The target is a cupin domain-containing protein from Halobacteria, possibly one domain of a longer chain. The site we are looking at is a stretch of beta strands and adjoining loops, where hydrophobic side chains lie among charged ones.

Here is the target sequence: MTLGAPERPMEPPERLAVGDWDDPVNVEQAYDGIERRVLCTDGEVMMVHYTVEESAVFPEHEHDETRQTVYVVKGAVELFGDYQRRLEAGDSFLVGPGVRHGVRGAVEHTELVDTFSPPIEEYAEK

And here is the starting binder, a miniprotein of 83 residues: SPFSPEEQARIEALLEELAEIMRENGLSEEDIEEILEFIRENEFDPEKAELAAKLAAILANNGELTFEKVMKIAKHIAKLPYQ

This is the structural model for those sequences.
Amino acid sequence: MTLGAPERPMEPPERLAVGDWDDPVNVEQAYDGIERRVLCTDGEVMMVHYTVEESAVFPEHEHDETRQTVYVVKGAVELFGDYQRRLEAGDSFLVGPGVRHGVRGAVEHTELVDTFSPPIEEYAEK
Amino acid sequence: SPFSPEEQARIEALLEELAEIMRENGLSEEDIEEILEFIRENEFDPEKAELAAKLAAILANNGELTFEKVMKIAKHIAKLPYQ
């Protein structure tokens, strides 16, 4: 490496993607009081961050082919649909195709990290 | 009303269920009417009305039902897209 900044920034190698918080794949309001931030995706897996306001509602839905994992980073949600349970920071769930699920924000501020395999391509589109 | 007579009947049945849940959990008739008026003014369809009643029932079962929580839920539901 010569002295002076290289003109090209480093790029991730093939099959590695970096989720940069300030440069997400997409950011949108999924529902009132729920922000979806697509962190990274590679056509096989998608990682998403959600913020959820108190009593904001992600309505009951299901996926055709996608398996989804959800980890509660902060706060709490009420999981509802085919199963009902309160989940708090550190808790998680995995939902496969055809299982109906929704969440409600159970406290003032909740953050979730989700993965989807295969990706939900619509989430990455603006 | 933008709803068919069948839809309107379904909505009213769901609102009565919601009102009973609220009443059984100690909300005043004034608070109940305020929530129902909000729902009617925002023209909830049967799907939204059902969601409101379902979530209120869950709150009641958890011992968490309050006017503030039901009104917040209703405000968020009002902004959901119709089916």

The binder meets the site with its third and fourth helices and the loop that follows. The third helix covers the target's Val57 and Phe80, while the fourth runs past the target's Ser55 toward Asp32 and Tyr31. Every structure here is computed, and every effect on binding is estimated from those models rather than measured. Each variant changes the binder and is compared with the reference, the best design so far.

We begin with Ile58Leu, Ile73Thr and Leu80Ile, which together leave predicted affinity about the same. Leu58 keeps the target's Phe80 and Gln84 but no longer packs against Glu78. The smaller Thr73 only grazes the target's Ser55 and Arg104, where isoleucine packed, and Ile80 preserves the contacts with the target's Tyr31 and Pro59. The starting design remains the reference.

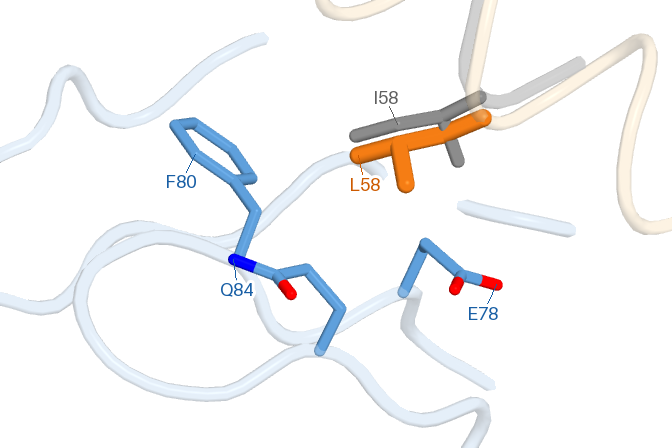
Ile58Leu beside the target's Glu78, Phe80 and Gln84, with the old side chain gray, the new one orange and target residues blue. In every panel, a dashed line is a polar contact in that particular model; the discussion ignores those that don't recur across predictions.

Next comes Leu51Gln alone, and predicted binding holds level. Leucine lies on the target's Val57 and Phe80, whereas glutamine rests against Pro59, and the binder's Leu55 picks up the target's Arg104. Position 51 evidently tolerates a polar side chain, but the reference stays.

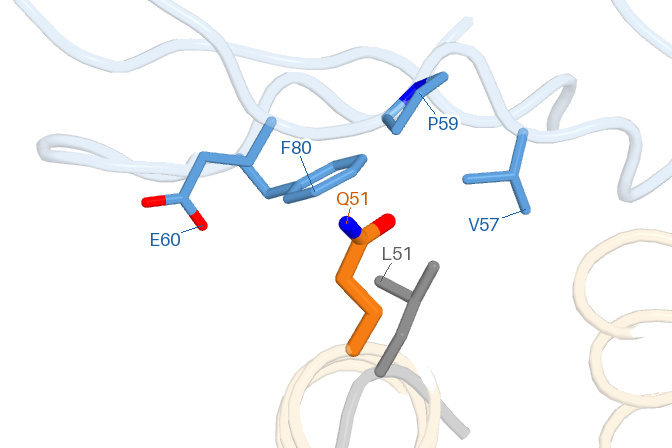
Leu51Gln with the target's Val57, Pro59, Glu60 and Phe80.

Combining Leu51Gln, Ile58Leu and Leu80Ile also makes no appreciable difference to predicted affinity. Gln51 now only brushes the target, and the binder's Asn62 loses its hydrogen bond to the target's Glu78. The binder's Ile77 settles onto the target's Val57, which may compensate. None of this is carried forward.

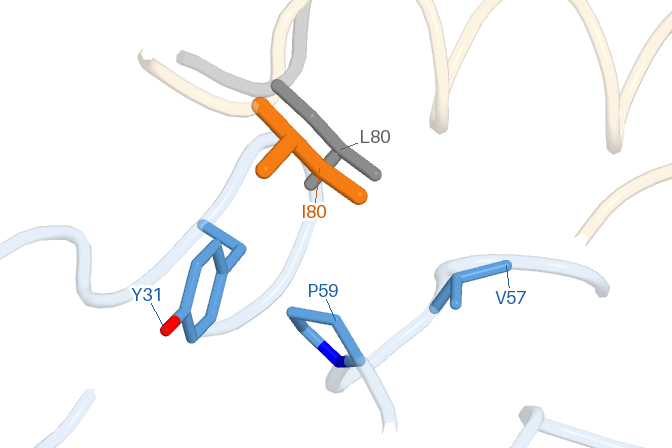
Leu80Ile near the target's Tyr31, Val57 and Pro59.

With Ile58Leu by itself, predicted affinity falls. The two side chains are the same size, but moving the branch away from the backbone gives up the packing on the target's Glu78. Since the earlier combinations absorb this change, its cost seems to depend on the surrounding residues.

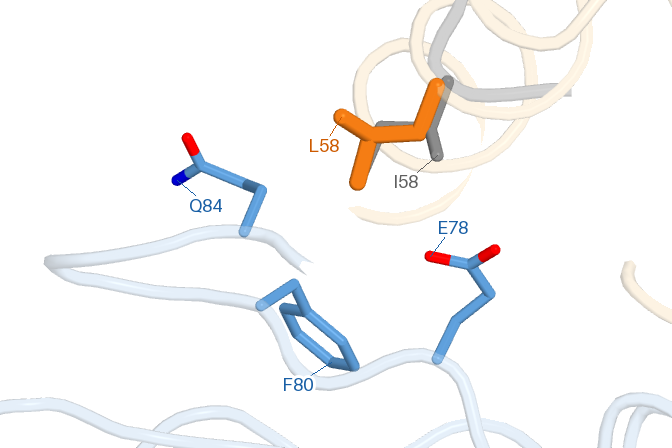
Ile58Leu against the target's Glu78, Phe80 and Gln84.

Ile58Ala, Ile73Ala and His76Arg together bring a large predicted loss, and the model cannot place the binder reliably. The alanines remove packing from both helices. Arginine replaces a histidine that hydrogen bonds to the target's Asp32 side chain and to the backbone of Asp32 and Glu54. Any of the three could be responsible.

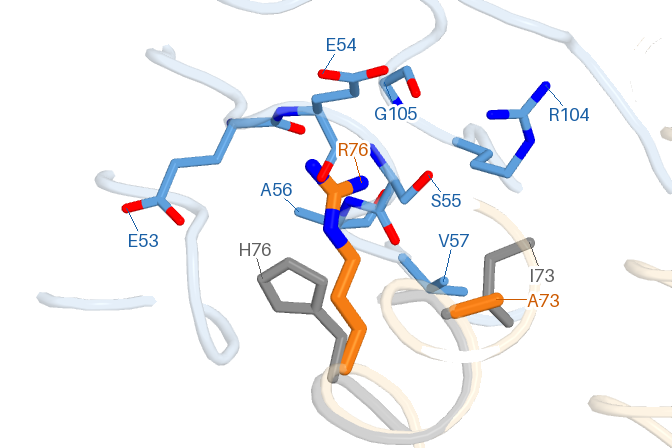
His76Arg and Ile73Ala, laid onto the reference pose, near the target's Glu54, Ser55, Ala56 and Arg104.

The single change Ile77Tyr is predicted to bind far more weakly, again without a trustworthy pose. Isoleucine makes only glancing contact with the target's Val57, so little direct contact is at stake. More likely, the rigid ring and its hydroxyl do not fit the space available.

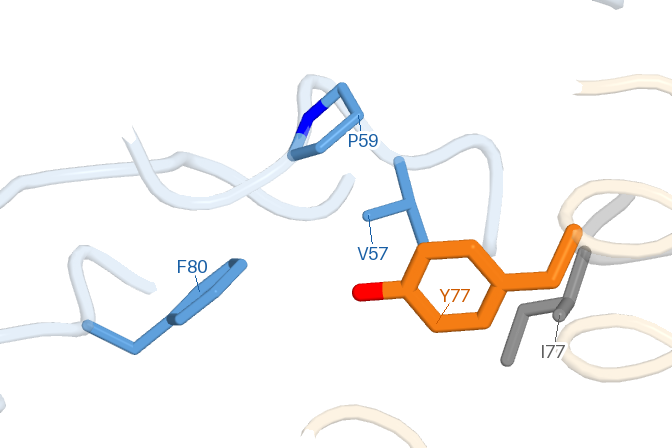
Ile77Tyr with the target's Val57, Pro59 and Phe80.

Now take Asn61Gln, Ile73Thr and Leu80Ile, which give a predicted gain. Asn61 has no lasting contact with the target, but glutamine, one carbon longer, hydrogen bonds to the target's Gln84. Thr73 and Ile80 behave as they did in the first variant. The new bond is a plausible contributor, although Gln61 is not tested alone. All three changes enter the reference.

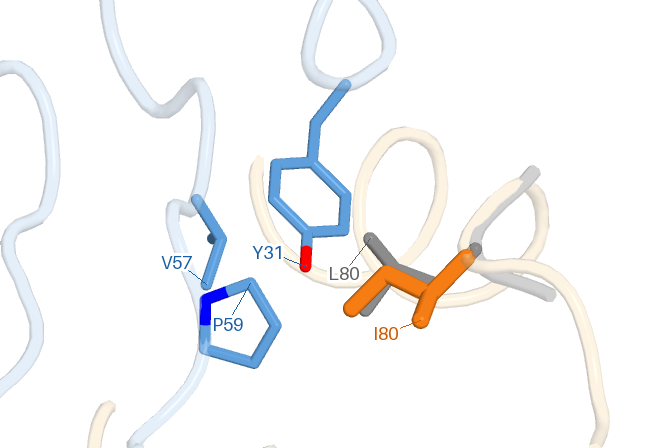
Leu80Ile beside the target's Tyr31, Val57 and Pro59.

From there, Gln61Ala, Thr73Ile and Lys75Arg leave predicted binding essentially unchanged. Alanine gives up the bond to the target's Gln84, Ile73 restores packing on the target's Arg104, and position 75 stays out of contact. The effects may cancel, or the bond may matter less than it appears to. We keep the reference.

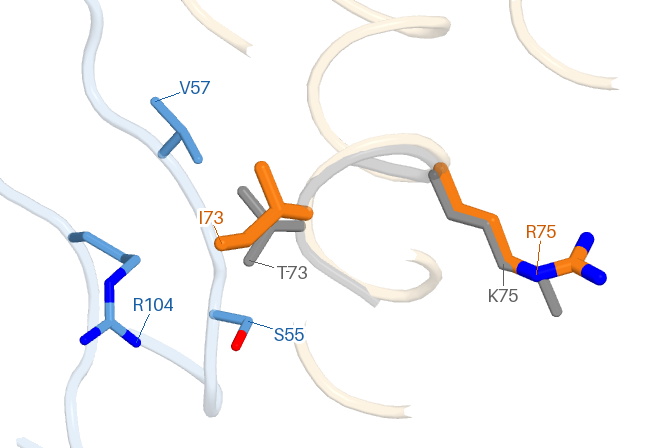
Thr73Ile and Lys75Arg, shown with the target's Ser55, Val57 and Arg104.

Predicted affinity falls sharply with Leu51Ile, Lys79Ala and Ile80Gln. Ile51 trades the target's Val57 for Pro59, Ala79 cannot keep lysine's salt bridge to the target's Asp32, and the binder's Gln61 loses its bond. Gln80 does hydrogen bond to the backbone of the target's Val57, but it puts an amide against Tyr31 and Pro59, a surface that probably prefers hydrocarbon. New hydrogen bonds need not pay for what they replace.

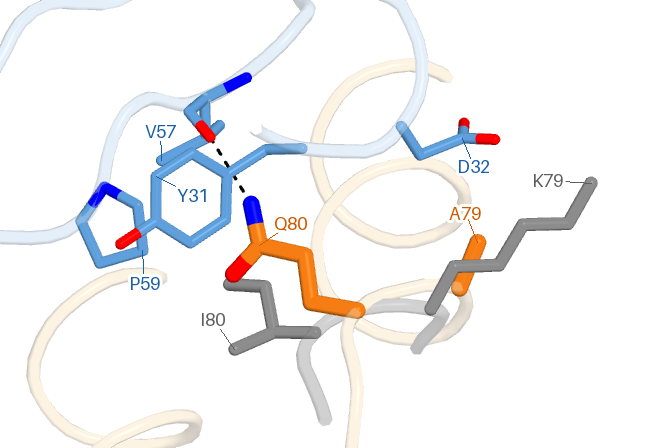
Ile80Gln and Lys79Ala near the target's Tyr31, Asp32, Val57 and Pro59.

For Leu51Phe, Leu55Phe and Lys72Ala, predicted binding is much weaker, and no dependable complex emerges. Both leucines lie on the target's Val57 and Phe80, where two added rings could crowd each other. Alanine also removes the salt bridge to the target's Glu54, so we cannot separate bulk from charge.

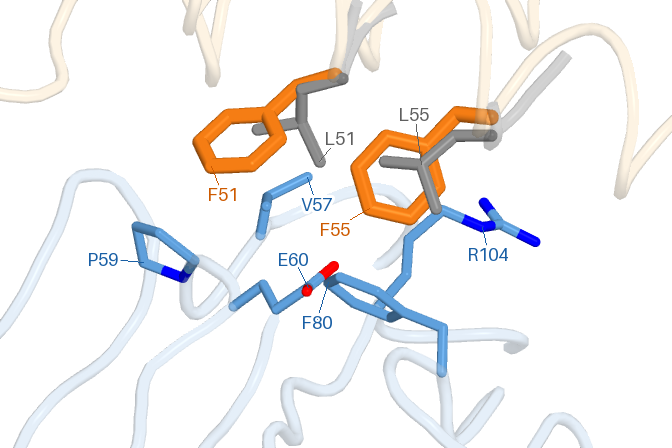
Leu55Phe and Leu51Phe with the target's Val57, Pro59, Phe80 and Arg104.

Leu51Ile, His76Tyr and Ile77Val produce a predicted loss. Tyr76 keeps histidine's packing, but exchanges its hydrogen bonds to the target's Asp32 and Glu54 for one to Glu53. Val77 rests on the target's Val57, which Ile51 leaves, and the binder's Ile80 comes away from the target's Tyr31. The thinner hydrogen bonding at 76 is one likely cost among several.

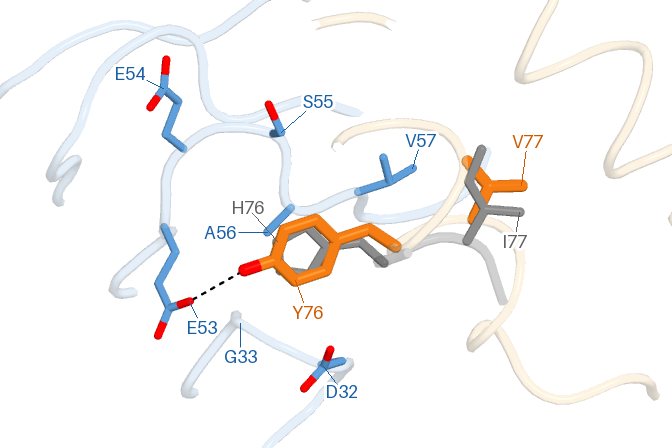
His76Tyr and Ile77Val alongside the target's Asp32, Glu53, Glu54, Ser55 and Val57.

The variant with Leu51Gln, Ile58Leu and Tyr82Lys is predicted to bind more tightly. This time Gln51 packs on the target's Pro59, Glu60 and Phe80 and hydrogen bonds to the Glu60 backbone. Leu58 leaves the target's Phe80 to lie along Glu78, Gln84 and Arg85, while position 82 makes no steady contact before or after.

Elsewhere, the binder's Glu47 forms a salt bridge with the target's Arg100, and its Lys54 bonds to the backbone of the target's Gly81. The binder's Gln61, Asn62 and His76 give up hydrogen bonds in exchange. The third helix seems to have reseated, which may explain why changes that did not help before now form part of a predicted gain. This becomes the reference.

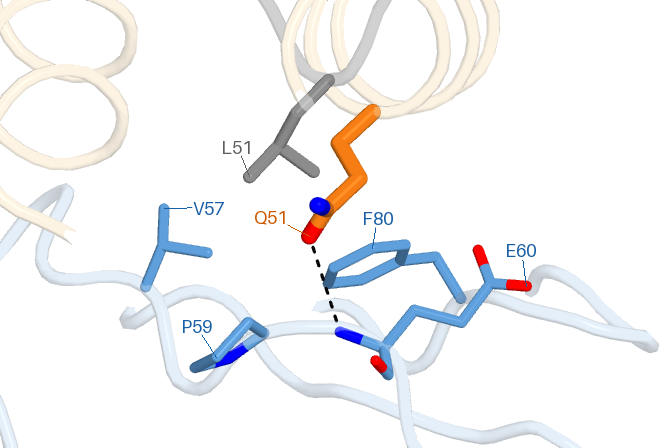
Leu51Gln among the target's Val57, Pro59, Glu60 and Phe80.

Leu59Thr alone causes a large predicted loss. Leucine packs against the target's Arg104, and threonine hydrogen bonds to it instead, while the binder's Glu64 loses a salt bridge to the target's Arg86. Arginine offers a long hydrocarbon stem as well as a charge, and covering it may be worth more here than bonding to the tip. Threonine is also less comfortable in a helix.

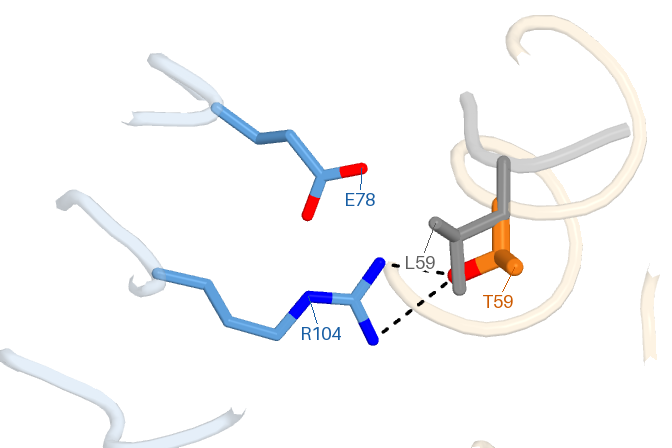
Leu59Thr beside the target's Glu78 and Arg104.

With Ile77Val, predicted binding is weaker. Both side chains pack on the target's Val57, so the contacts alone do not explain it. Valine is one carbon smaller and may fill the space less completely.

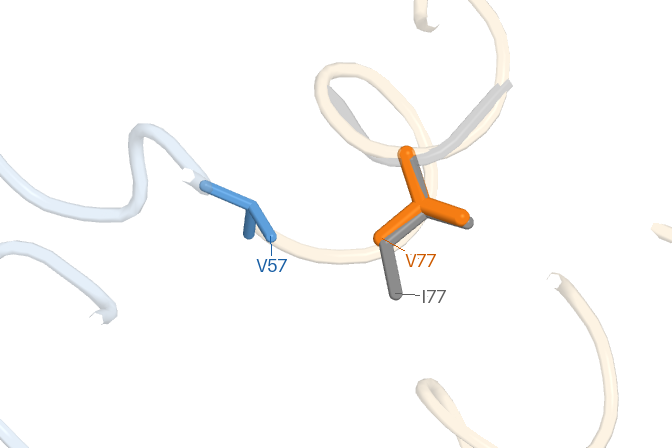
Ile77Val against the target's Val57.

Leu58Asp sends predicted affinity down steeply and leaves the binder's placement uncertain. Leucine lies along the target's Glu78, Gln84 and Arg85. Aspartate would offer less packing surface and put a negative charge beside Glu78, which the nearby arginine apparently cannot offset.

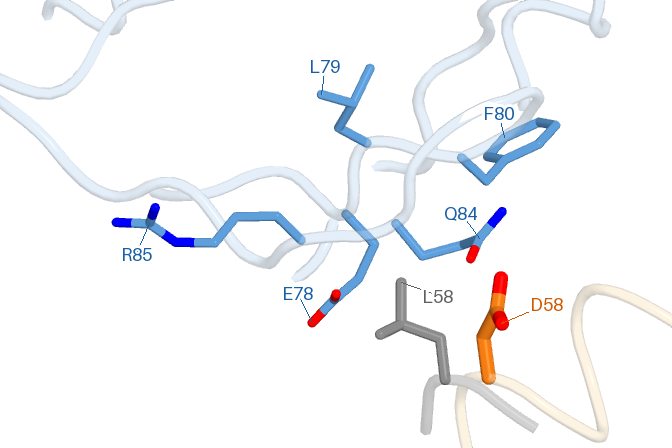
Leu58Asp with the target's Glu78, Phe80, Gln84 and Arg85.

Together, Gln51Met, Lys54Arg and Lys79Ser are predicted to bind more weakly. Methionine cannot make glutamine's hydrogen bond to the backbone of the target's Glu60, and serine drops the salt bridge to the target's Asp32. Arg54 keeps lysine's polar contacts and adds packing on the target's Phe80 and Gln84, but that seemingly does not cover the losses.

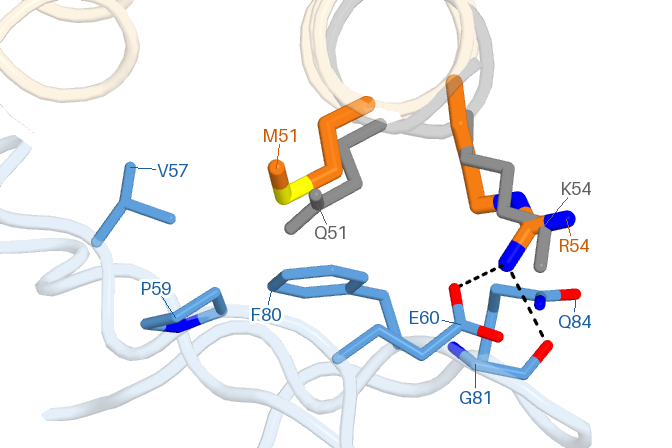
Gln51Met and Lys54Arg near the target's Pro59, Glu60, Phe80, Gly81 and Gln84.

Leu58Ile, Ile80Leu and Pro81Ile give a large predicted loss. Ile58 returns from the target's Arg85 to Phe80, and the binder's Lys54 loses its bond to the target's Gly81. Leu80 gains the target's Tyr31, but Ile81 loses proline's contact with that ring. Two of these changes merely restore starting residues, so either the context has shifted or the proline matters, perhaps by stiffening its loop.

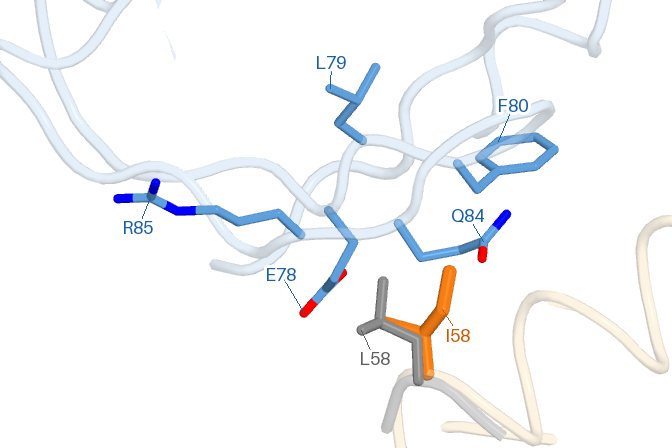
Leu58Ile beside the target's Glu78, Phe80, Gln84 and Arg85.

With Ile77Met, predicted affinity rises. Methionine packs on the target's Val57, as isoleucine does. The binder's Ile80 now joins it there and Lys54 packs on the target's Gln84, although Gln51 lets go of the target's Pro59. A long, flexible side chain may fill a space that valine underfills and tyrosine cannot fit. The change is kept.

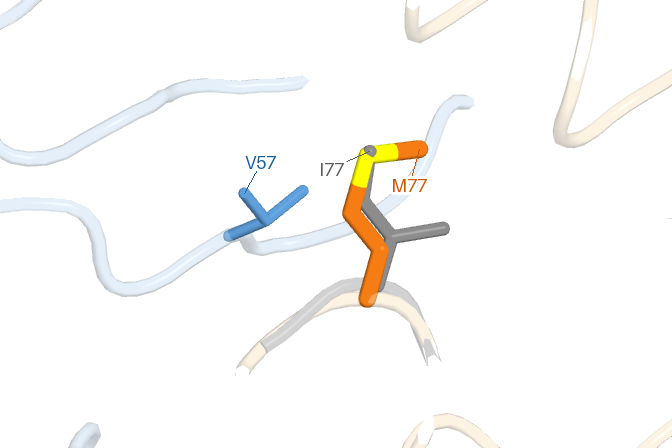
Ile77Met against the target's Val57.

That variant is the best overall, with a confidently modelled interface and predicted binding far stronger than at the start. It carries Leu51Gln, Ile58Leu, Asn61Gln, Ile73Thr, Ile77Met, Leu80Ile and Tyr82Lys.

Here is its sequence: SPFSPEEQARIEALLEELAEIMRENGLSEEDIEEILEFIRENEFDPEKAEQAAKLAALLAQNGELTFEKVMKTAKHMAKIPKQ

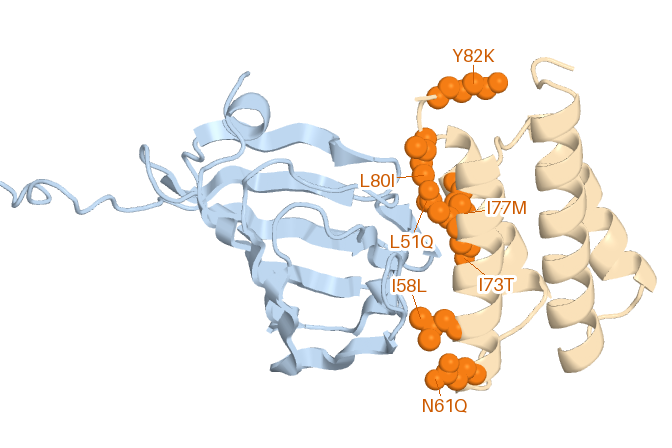
The whole final complex, with the target pale blue, the binder pale orange and side chains that differ from the start as orange spheres.

So what does this target want? The predictions favor a nonpolar, nonaromatic center on the binder: Leu55 on the target's Phe80 and Arg104, Leu59 on Arg104, and Met77 and Ile80 on Val57. Binder position 58 suits leucine or isoleucine, depending on its neighbors, and position 73 accepts threonine or isoleucine beside the target's Arg104.

Around that center, the models favor matched polar partners. The binder's Gln51 and Lys54 engage the target's Glu60, its His76 and Lys79 hold the target's Asp32, its Lys72 meets the target's Glu54, and its Glu47 meets the target's Arg100. Support for these comes from modelled contacts and mostly from combined changes, so their individual worth is less certain.

The clearest predicted penalties are for aspartate at binder position 58, threonine at 59, and tyrosine or valine at 77. Variants that put rings at 51 and 55, or replace His76, Lys79 or Pro81, also fare worse, though always with other changes present. Above all, the predictions favor side chains that fit their neighbors, and an added hydrogen bond is no assured substitute for close packing.